Side-chain chemistry in a minibinder for a Termititenax helix-turn-helix protein

A lone tryptophan sat among leucines at the binding site of the target, a helix-turn-helix domain containing protein from Termititenax. Nearby lay a charged patch, where arginines and a lysine surrounded a glutamate.

Target sequence: MSDSQELQELCAILAKCCPKLSGEFLRAILTPNELRELCQRWRIIKMLAAGKAQREIAQTLKTSLCKITRGSRELQKKNSPLLQALQIRKQLRSQ

Starting binder, 64 residues: SIDNMTLEEAKHFAANAILVALIPWVYFIGDDDDEDSEEAQEARKMANDMLKEAQKALEKAEKQ

The two are predicted to dock like this:
Amino acid sequence: MSDSQELQELCAILAKCCPKLSGEFLRAILTPNELRELCQRWRIIKMLAAGKAQREIAQTLKTSLCKITRGSRELQKKNSPLLQALQIRKQLRSQ
Amino acid sequence: SIDNMTLEEAKHFAANAILVALIPWVYFIGDDDDEDSEEAQEARKMANDMLKEAQKALEKAEKQ
Repeated sequence: MSDSQELQELCAILAKCCPKLSGEFLRAILTPNELRELCQRWRIIKMLAAGKAQREIAQTLKTSLCKITRGSRELQKKNSPLLQALQIRKQLRSQ
Repeated sequence: SIDNMTLEEAKHFAANAILVALIPWVYFIGDDDDEDSEEAQEARKMANDMLKEAQKALEKAEKQ
């Protein structure tokens, strides 16, 4: 069974979870370090979208330039899911 | 189905879709990983499809 099939099932489950259950699910299947890494990567994406310089991001978040450069490449990919996610986040916050 | 979501349900779905959009990047963390592998491309497509559904759900629910 491919990772894509497992991911599709996980996404379908998360789509039906309330916020509390989604948080409990993530804490149950991720280690604390994995959860911290997920959150840190989201912070990188938000700072890149705000136009922060990569060196500034690395200093602020105390993370490697390699992770930040990878985030920049992911944002610039054709039909970037991270770019779409930022657009939806903006819509959610304007409520 | 997302056709009859309340606004609160649509916001929850959209928040989880954002979480899913991080998976291609988290899944391929190392500099040596092939970020353009078939697996990475499929993960991006899945995330895009879910984000499109979430955006539609939000727009529909906000009109109600």

The binder laid its first helix along the hydrophobic surface, brought an acidic loop to the charged patch, and added contacts from its second helix. All structures and binding effects were computed predictions, not measurements. Each variant was built on and compared with the current lead, initially the starting binder. Below, substituted residues are the binder's, and the partners they touched are the target's.

The first variant had aspartate in place of His12, which touched target Cys18 and Pro19, and leucine in place of Pro24, which grazed Arg70. When these were modeled, the complex was greatly stabilized, and the variant became the current lead. Asp12 kept Pro19, while Leu24 reached target Leu7 and Cys11. Exchanging a helix-disrupting proline for a hydrophobic helix former plausibly helped, though neither substitution was tested alone.

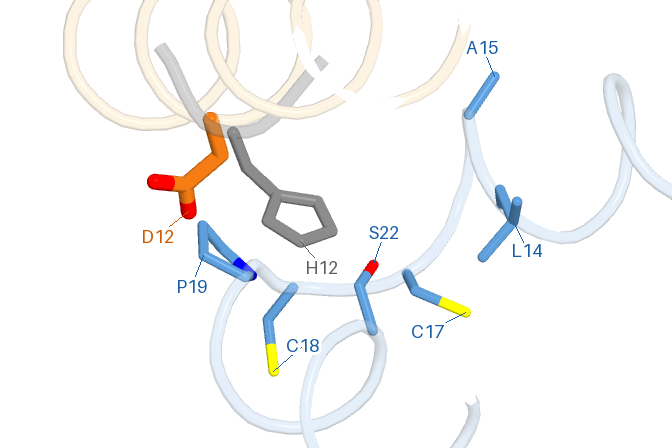
Aspartate (orange) in place of His12 (gray), near target Cys18 and Pro19 (blue). Only one of the repeated predictions is pictured each time, with dashes for its possible hydrogen bonds; some don't hold up in repeat predictions, and the text doesn't count them.

Next came threonine in place of Lys11 and isoleucine in place of Ala14, both against target Leu92, with tyrosines in place of Leu22 and Val26, both against Leu38. The predicted outcome was a large loss. No reliable binding arrangement emerged, so crowding by the larger side chains remained a conjecture.

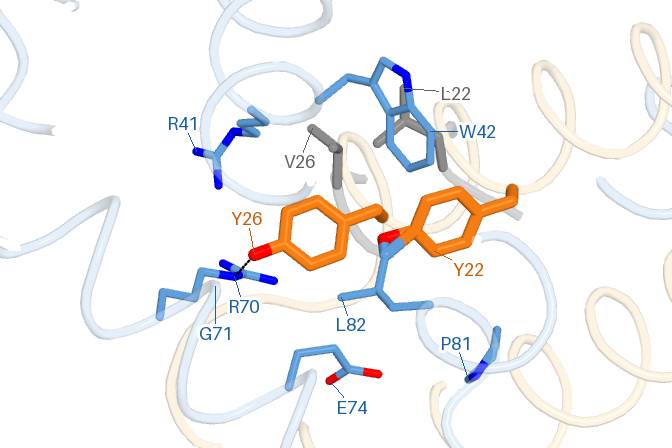
Tyrosines in place of Leu22 and Val26, near target Arg41 and Trp42.

Another variant put histidine in place of Phe13, glutamate in place of Leu22, aspartate in place of Asn48 and asparagine in place of Gln55. The originals touched target Ala15, Trp42, Asn79 and Ile88, respectively. Predicted binding was left essentially unchanged, and the current lead stayed. Glu22 still lay against Leu38 and Trp42, while positions 13 and 48 loosened their contacts, which were apparently dispensable here.

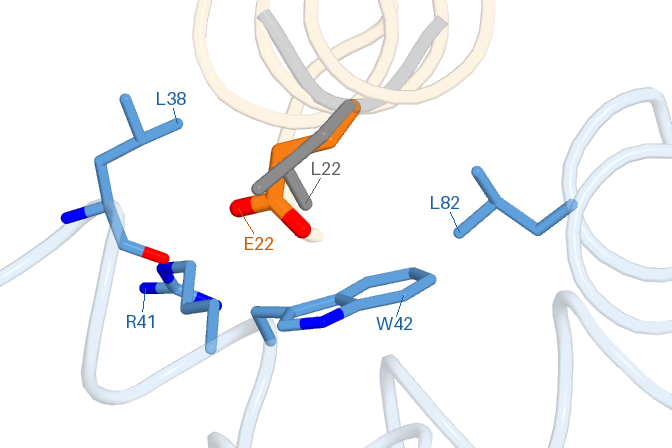
Glutamate in place of Leu22, near target Leu38 and Trp42.

Tyrosine in place of Ala21 and valine in place of Ala47, both beside target Pro81, came with serine in place of Lys52, which brushed Gln84. The prediction was that these weakened binding greatly. Tyr21 hydrogen-bonded to Glu74, but binder Leu22 lost Leu38 and binder Asn48 lost Asn79. Extra bulk near Pro81 may have wedged the surfaces apart.

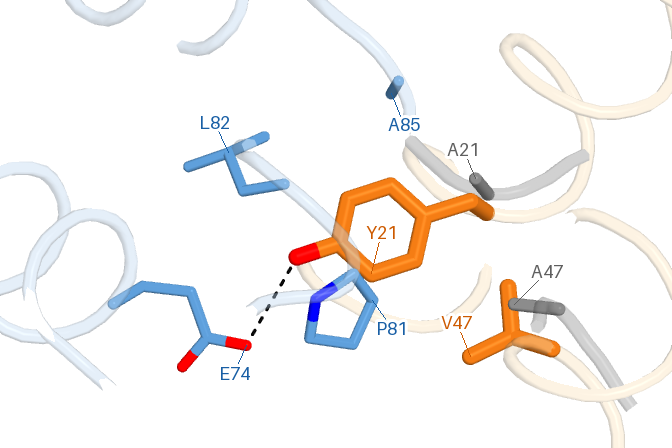
Tyrosine in place of Ala21 and valine in place of Ala47, near target Glu74 and Pro81.

Serine in place of Tyr27, which hydrogen-bonded to the target's Glu34 backbone, accompanied three substitutions at marginal contacts: methionine in place of binder Leu7, glutamate in place of Asp32 and aspartate in place of Ala54. They yielded a binder predicted to grip far less firmly. It could not be placed on the target with confidence, leaving no contacts to explain why.

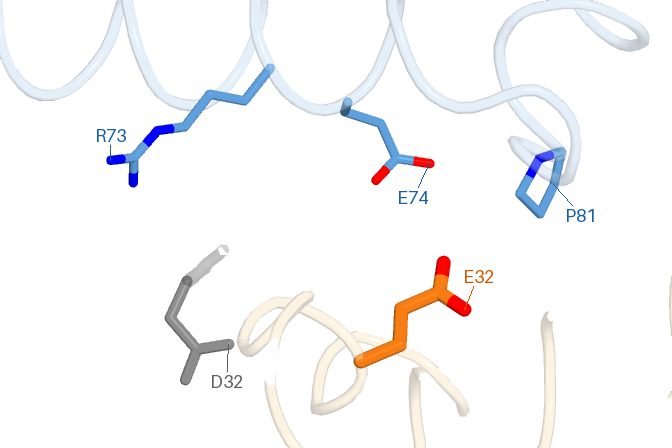
Glutamate in place of Asp32, overlaid on the earlier design's pose near target Arg73 and Glu74.

Isoleucine in place of Leu22, tyrosine in place of Trp25, isoleucine in place of Phe28 and alanine in place of Gly30 followed. The leucine touched target Trp42, the tryptophan lay among Arg41, Glu74 and Leu82, the phenylalanine met Leu7, and the glycine had no regular partner. The modeled complex was stabilized, and all four were carried forward. Both isoleucines preserved the old contacts, while Tyr25 hydrogen-bonded to the Gly71 backbone. That bond may have contributed, as may a regained salt bridge from binder Glu35 to Arg70.

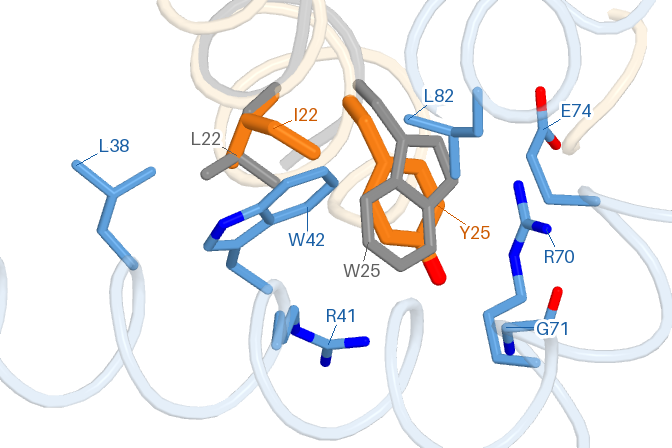
Tyrosine in place of Trp25 and isoleucine in place of Leu22, near target Trp42 and Gly71.

Glutamate in place of Arg44, the salt-bridge partner of target Glu74, was combined with asparagine in place of Leu51, which rested on Pro81, Ala85 and Ile88, and alanine in place of Lys52, near Gln84. The computed outcome was a loss. Glu44 paired with Lys77 but faced the negative Glu74, and Asn51 bonded to the Pro81 backbone but left Ala85. Repulsion and poorer hydrophobic packing were both plausible causes.

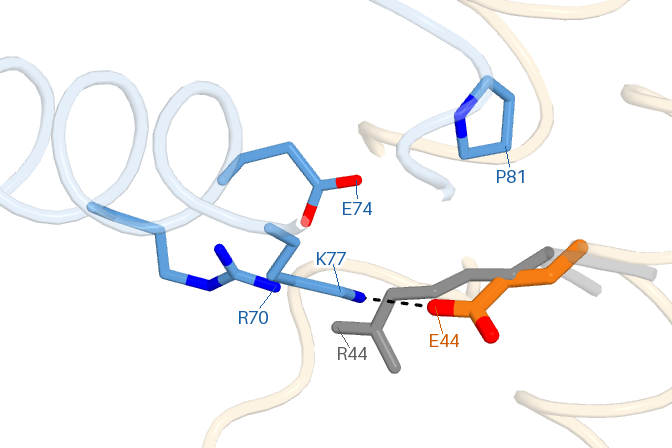
Glutamate in place of Arg44, near target Glu74 and Lys77.

Isoleucine in place of Val20, which touched target Cys11, came with serine in place of Lys52, near Gln84, and leucine in place of Glu53, which had no lasting contact. With these introduced, predicted binding improved, and the variant became the current lead. Ile20 spanned Cys11, Leu14 and Ala15, Ser52 hydrogen-bonded to Gln84, and Leu53 stayed clear. Fuller packing and the new bond probably helped, in unknown shares.

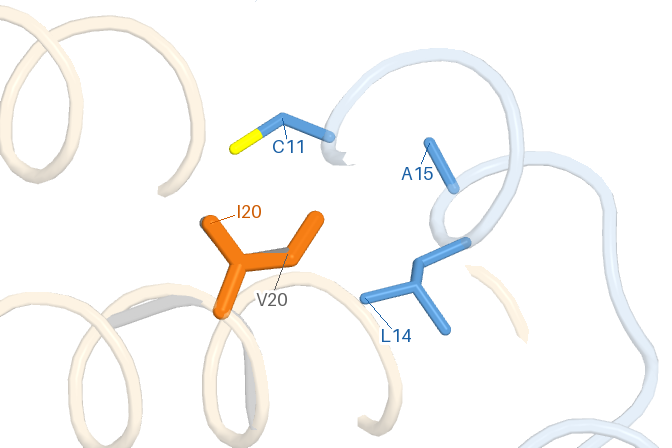
Isoleucine in place of Val20, near target Cys11, Leu14 and Ala15.

The next variant had leucine in place of Ala15, which skimmed target Leu92, glycine in place of Tyr25, bonded to Gly71, and tryptophan in place of Val26, against Leu38 and Arg41. The calculation indicated weaker binding. Leu15 settled on Leu92 and Trp26 added Glu34 and Glu37, but Gly25 surrendered nearly all the ring's contacts, which likely outweighed those additions.

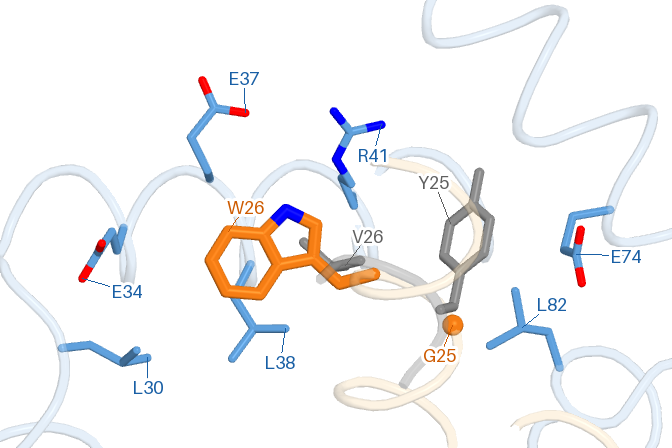
Tryptophan in place of Val26 and glycine in place of Tyr25, near target Leu38 and Arg41.

Phenylalanine in place of Tyr27 and threonine in place of Asn48 altered residues that hydrogen-bonded to the target backbone at Glu34 and Asn79. The resulting binder was predicted to grip about as firmly, and was not adopted. Both bonds vanished, but Phe27 lay against Leu30, Glu34 and Leu38, and Thr48 kept Pro81. Either the bonds mattered little or packing compensated.

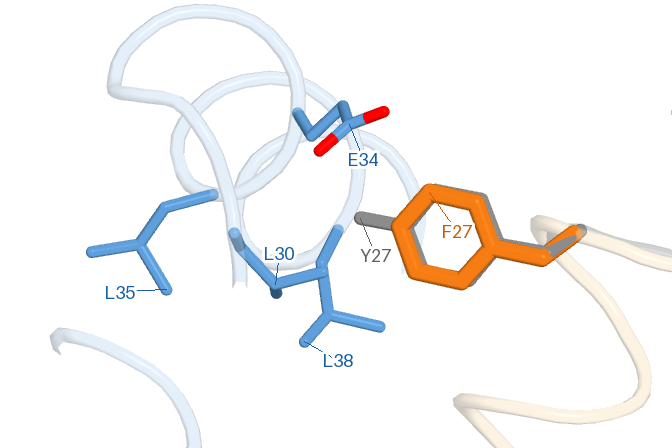
Phenylalanine in place of Tyr27, near target Leu30, Glu34 and Leu38.

Glutamate in place of Ile22, against target Trp42, joined lysine in place of Ala30, which grazed Arg41 and Arg70, and serine in place of Arg44, paired with Glu74. When these were modeled, the complex was destabilized. Glu22 kept its packing and bonded to the Trp42 backbone, Lys30 found no partner, and Ser44 lost the salt bridge. Since an earlier variant had tolerated Glu22, losing the arginine seemed the likelier cause.

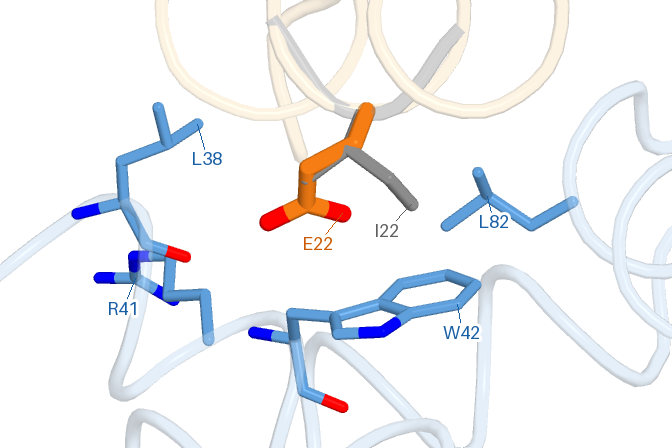
Glutamate in place of Ile22, near target Leu38 and Trp42.

Then came aspartate in place of Val26, lysine in place of Arg44 and alanine in place of Ser52, whose partners included target Leu38, Glu74 and Gln84, respectively. The predicted result was a large loss. Asp26 gained a salt bridge to Arg41, but Ala52 could not bond to Gln84, and Lys44 lost Glu74 while remaining near the positive Lys77. Charge alone seemed not to reproduce arginine's reach.

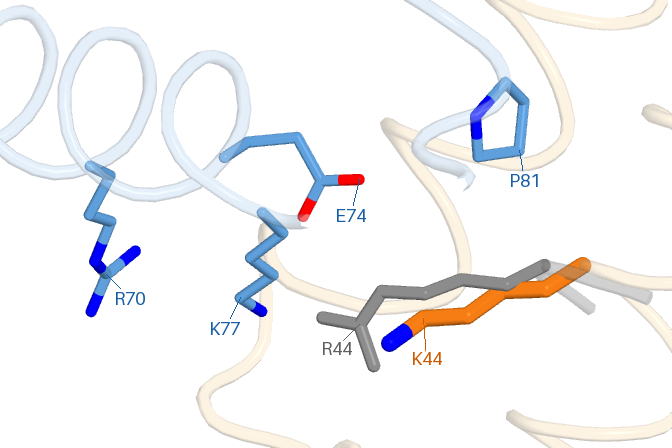
Lysine in place of Arg44, near target Glu74 and Lys77.

Lysine in place of Arg44 also appeared with phenylalanine in place of Lys11, methionine in place of Ile23 and alanine in place of Asn48. The originals contacted target Glu74, Gln95, Leu26 and Asn79, respectively. Predicted binding was greatly weakened. Phe11 and Met23 maintained their packing, but the Glu74 salt bridge and the hydrogen bonds from positions 11 and 48 disappeared, suggesting a cumulative cost.

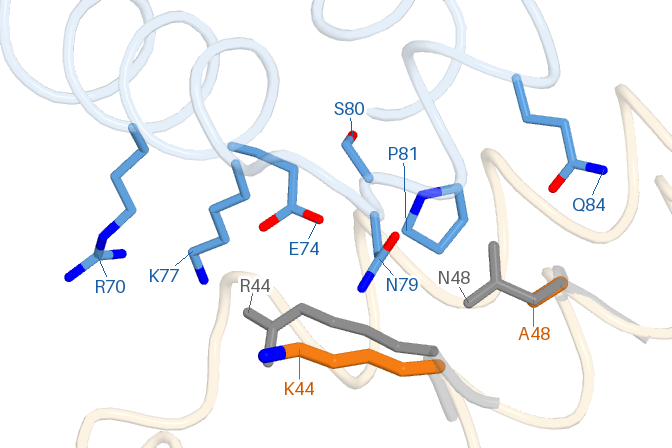
Lysine in place of Arg44 and alanine in place of Asn48, near target Glu74 and Asn79.

Methionines were put in place of Tyr25, bonded to target Gly71, and Glu35, which formed salt bridges with Arg70, Arg73 and Lys77. The pair was predicted to weaken binding. Met25 touched Glu74, Pro81 and Leu82, and Met35 lay along both arginines, but nonpolar contact apparently could not replace the hydrogen bond and charge pairing.

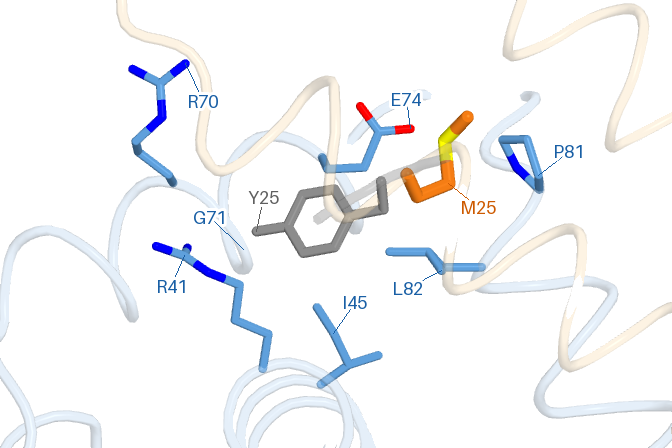
Methionine in place of Tyr25, near target Gly71, Glu74 and Leu82.

Glutamate in place of Lys11 and aspartate in place of Glu62, both hydrogen-bonded to target Gln95, accompanied asparagine in place of Leu19, against Leu26. They yielded a binder expected to grip less firmly. Glu11 retained only Leu92, and the other two lost steady contact. Asparagine was probably too polar for Leu26, and aspartate too short for Gln95.

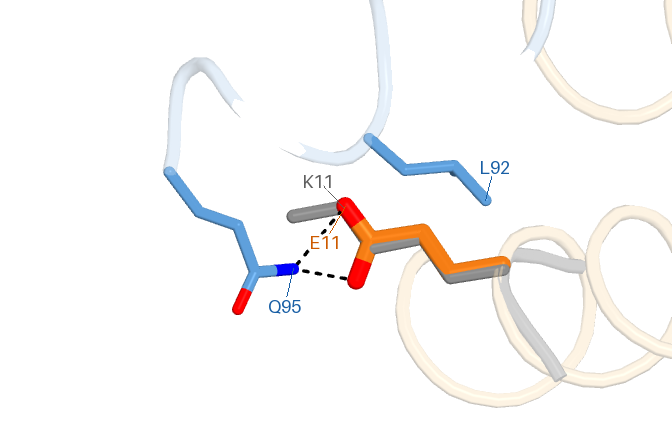
Glutamate in place of Lys11, near target Leu92 and Gln95.

Another variant carried leucine in place of Tyr25, tyrosine in place of Arg44, aspartate in place of Asn48 and tryptophan in place of Glu62. The originals made polar contacts with target Gly71, Glu74, Asn79 and Gln95, respectively. The modeled complex was strongly destabilized. Tyr44 hydrogen-bonded to Glu74 and Lys77, and Trp62 leaned on Gln91 and Gln95, but Leu25 kept only Leu82 and Asp48 nearly disengaged. The missing ring at 25 and salt bridge at 44 were likely contributors.

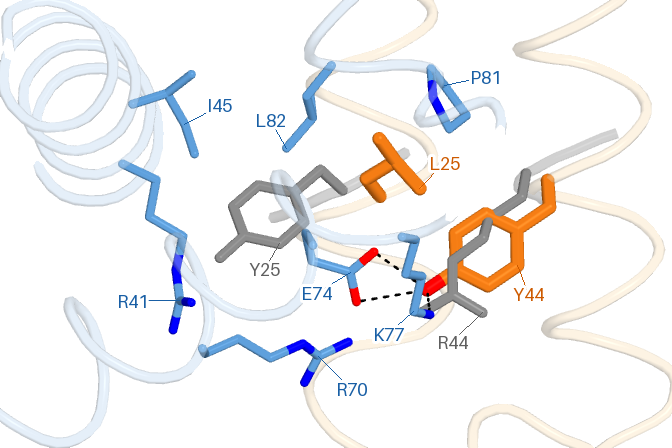
Tyrosine in place of Arg44 and leucine in place of Tyr25, near target Glu74 and Leu82.

Asparagine in place of Asp12, tryptophan in place of Tyr25, glycine in place of Ile29 and lysine in place of Ser52 changed residues touching target Pro19, Gly71, Arg70 and Gln84, respectively. The computed outcome was a large loss. Asn12 kept Pro19 and Trp25 packed broadly, but the hydrogen bonds to the other three partners were gone. Earlier leads had carried Trp25 and Lys52, so glycine's flexibility may have compounded the reversal of previous gains.

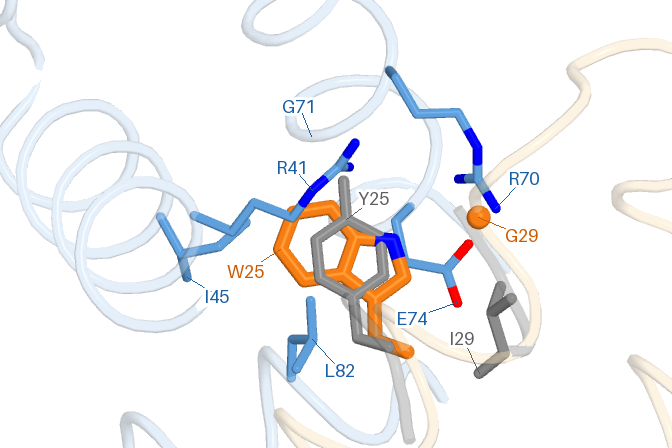
Tryptophan in place of Tyr25 and glycine in place of Ile29, near target Arg70 and Gly71.

Histidine went in place of Asn16, which hydrogen-bonded to target Ser22 and the Leu14 and Cys17 backbones. With it came phenylalanine in place of Leu51, against Ile88, and threonine in place of Glu62, bonded to Gln95. Predicted binding was much weakened. His16 lost Leu14, Thr62 hardly reached Gln95, and although Phe51 kept its partners, neighboring binder Ser52 lost Gln84. The larger rings may have disturbed closely fitted hydrogen bonds.

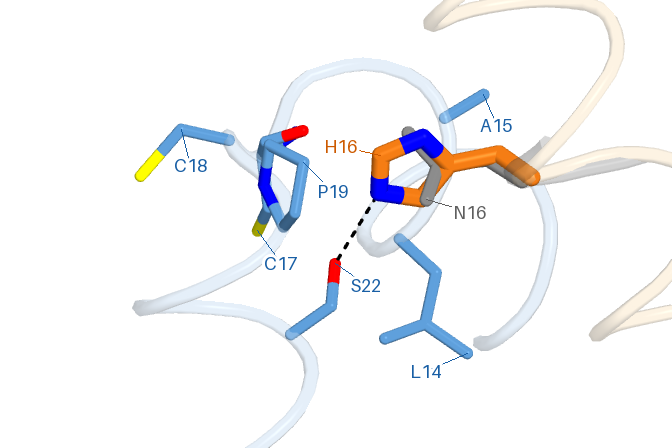
Histidine in place of Asn16, near target Leu14, Cys17 and Ser22.

Glycine in place of Ile29, whose backbone bonded to target Arg70, was paired with aspartate in place of Glu35, which bridged Arg70, Arg73 and Lys77. The prediction was weaker binding. Gly29 lost the bond, and Asp35 kept Arg73 and Lys77 but missed Arg70 and sat near the negative Glu74. A looser helix end and a shorter acid could each have released Arg70.

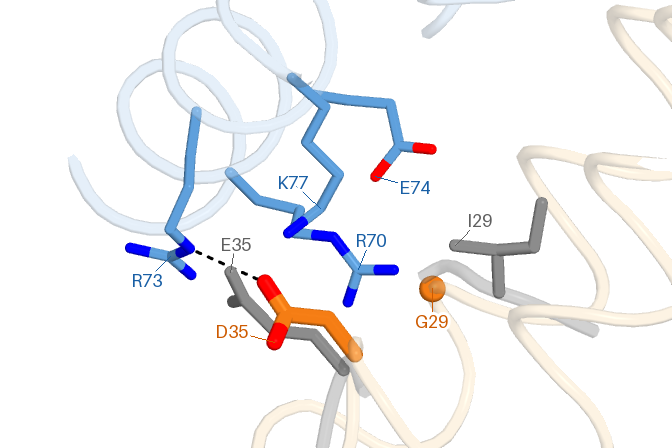
Aspartate in place of Glu35 and glycine in place of Ile29, near target Arg70, Arg73 and Lys77.

The best design overall was the eighth variant, with a confidently modeled interface and far better predicted binding than the start. It had accumulated Asp12, Ile20, Ile22, Leu24, Tyr25, Ile28, Ala30, Ser52 and Leu53.

Final sequence: SIDNMTLEEAKDFAANAILIAIILYVYIIADDDDEDSEEAQEARKMANDMLSLAQKALEKAEKQ

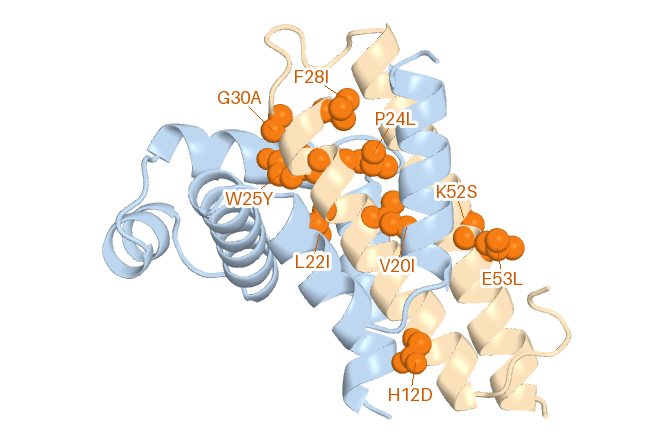
The final complex, with the target pale blue, the binder pale orange and side chains that differ from the start as orange spheres.

The predictions favored a first helix with aliphatic side chains: Ile18 and Ile22 against target Trp42, Leu19 and Ile23 against Leu26, and Ile20, Leu24 and Ile28 along the target's stretch from Leu7 to Ala15. At binder position 25 they favored tyrosine, which both packed and bonded to the target backbone. Around this core, they favored binder Asn16 for backbone hydrogen bonds, Leu51 for packing, and Lys11, Ser52 and Glu62 for bonds to target glutamines. The charged patch was best matched by long side chains, with binder Glu35 meeting its basic residues and Arg44 meeting Glu74.

Because substitutions always came in groups, these assignments remained inferences. Binder positions 13, 22, 27, 48 and 55 tolerated some changes, whereas every variant that replaced Arg44 or Tyr25 lost predicted binding. The predictions also argued against bulk beside target Pro81, glycine at binder position 25 or 29, and shortening the glutamates at 35 and 62.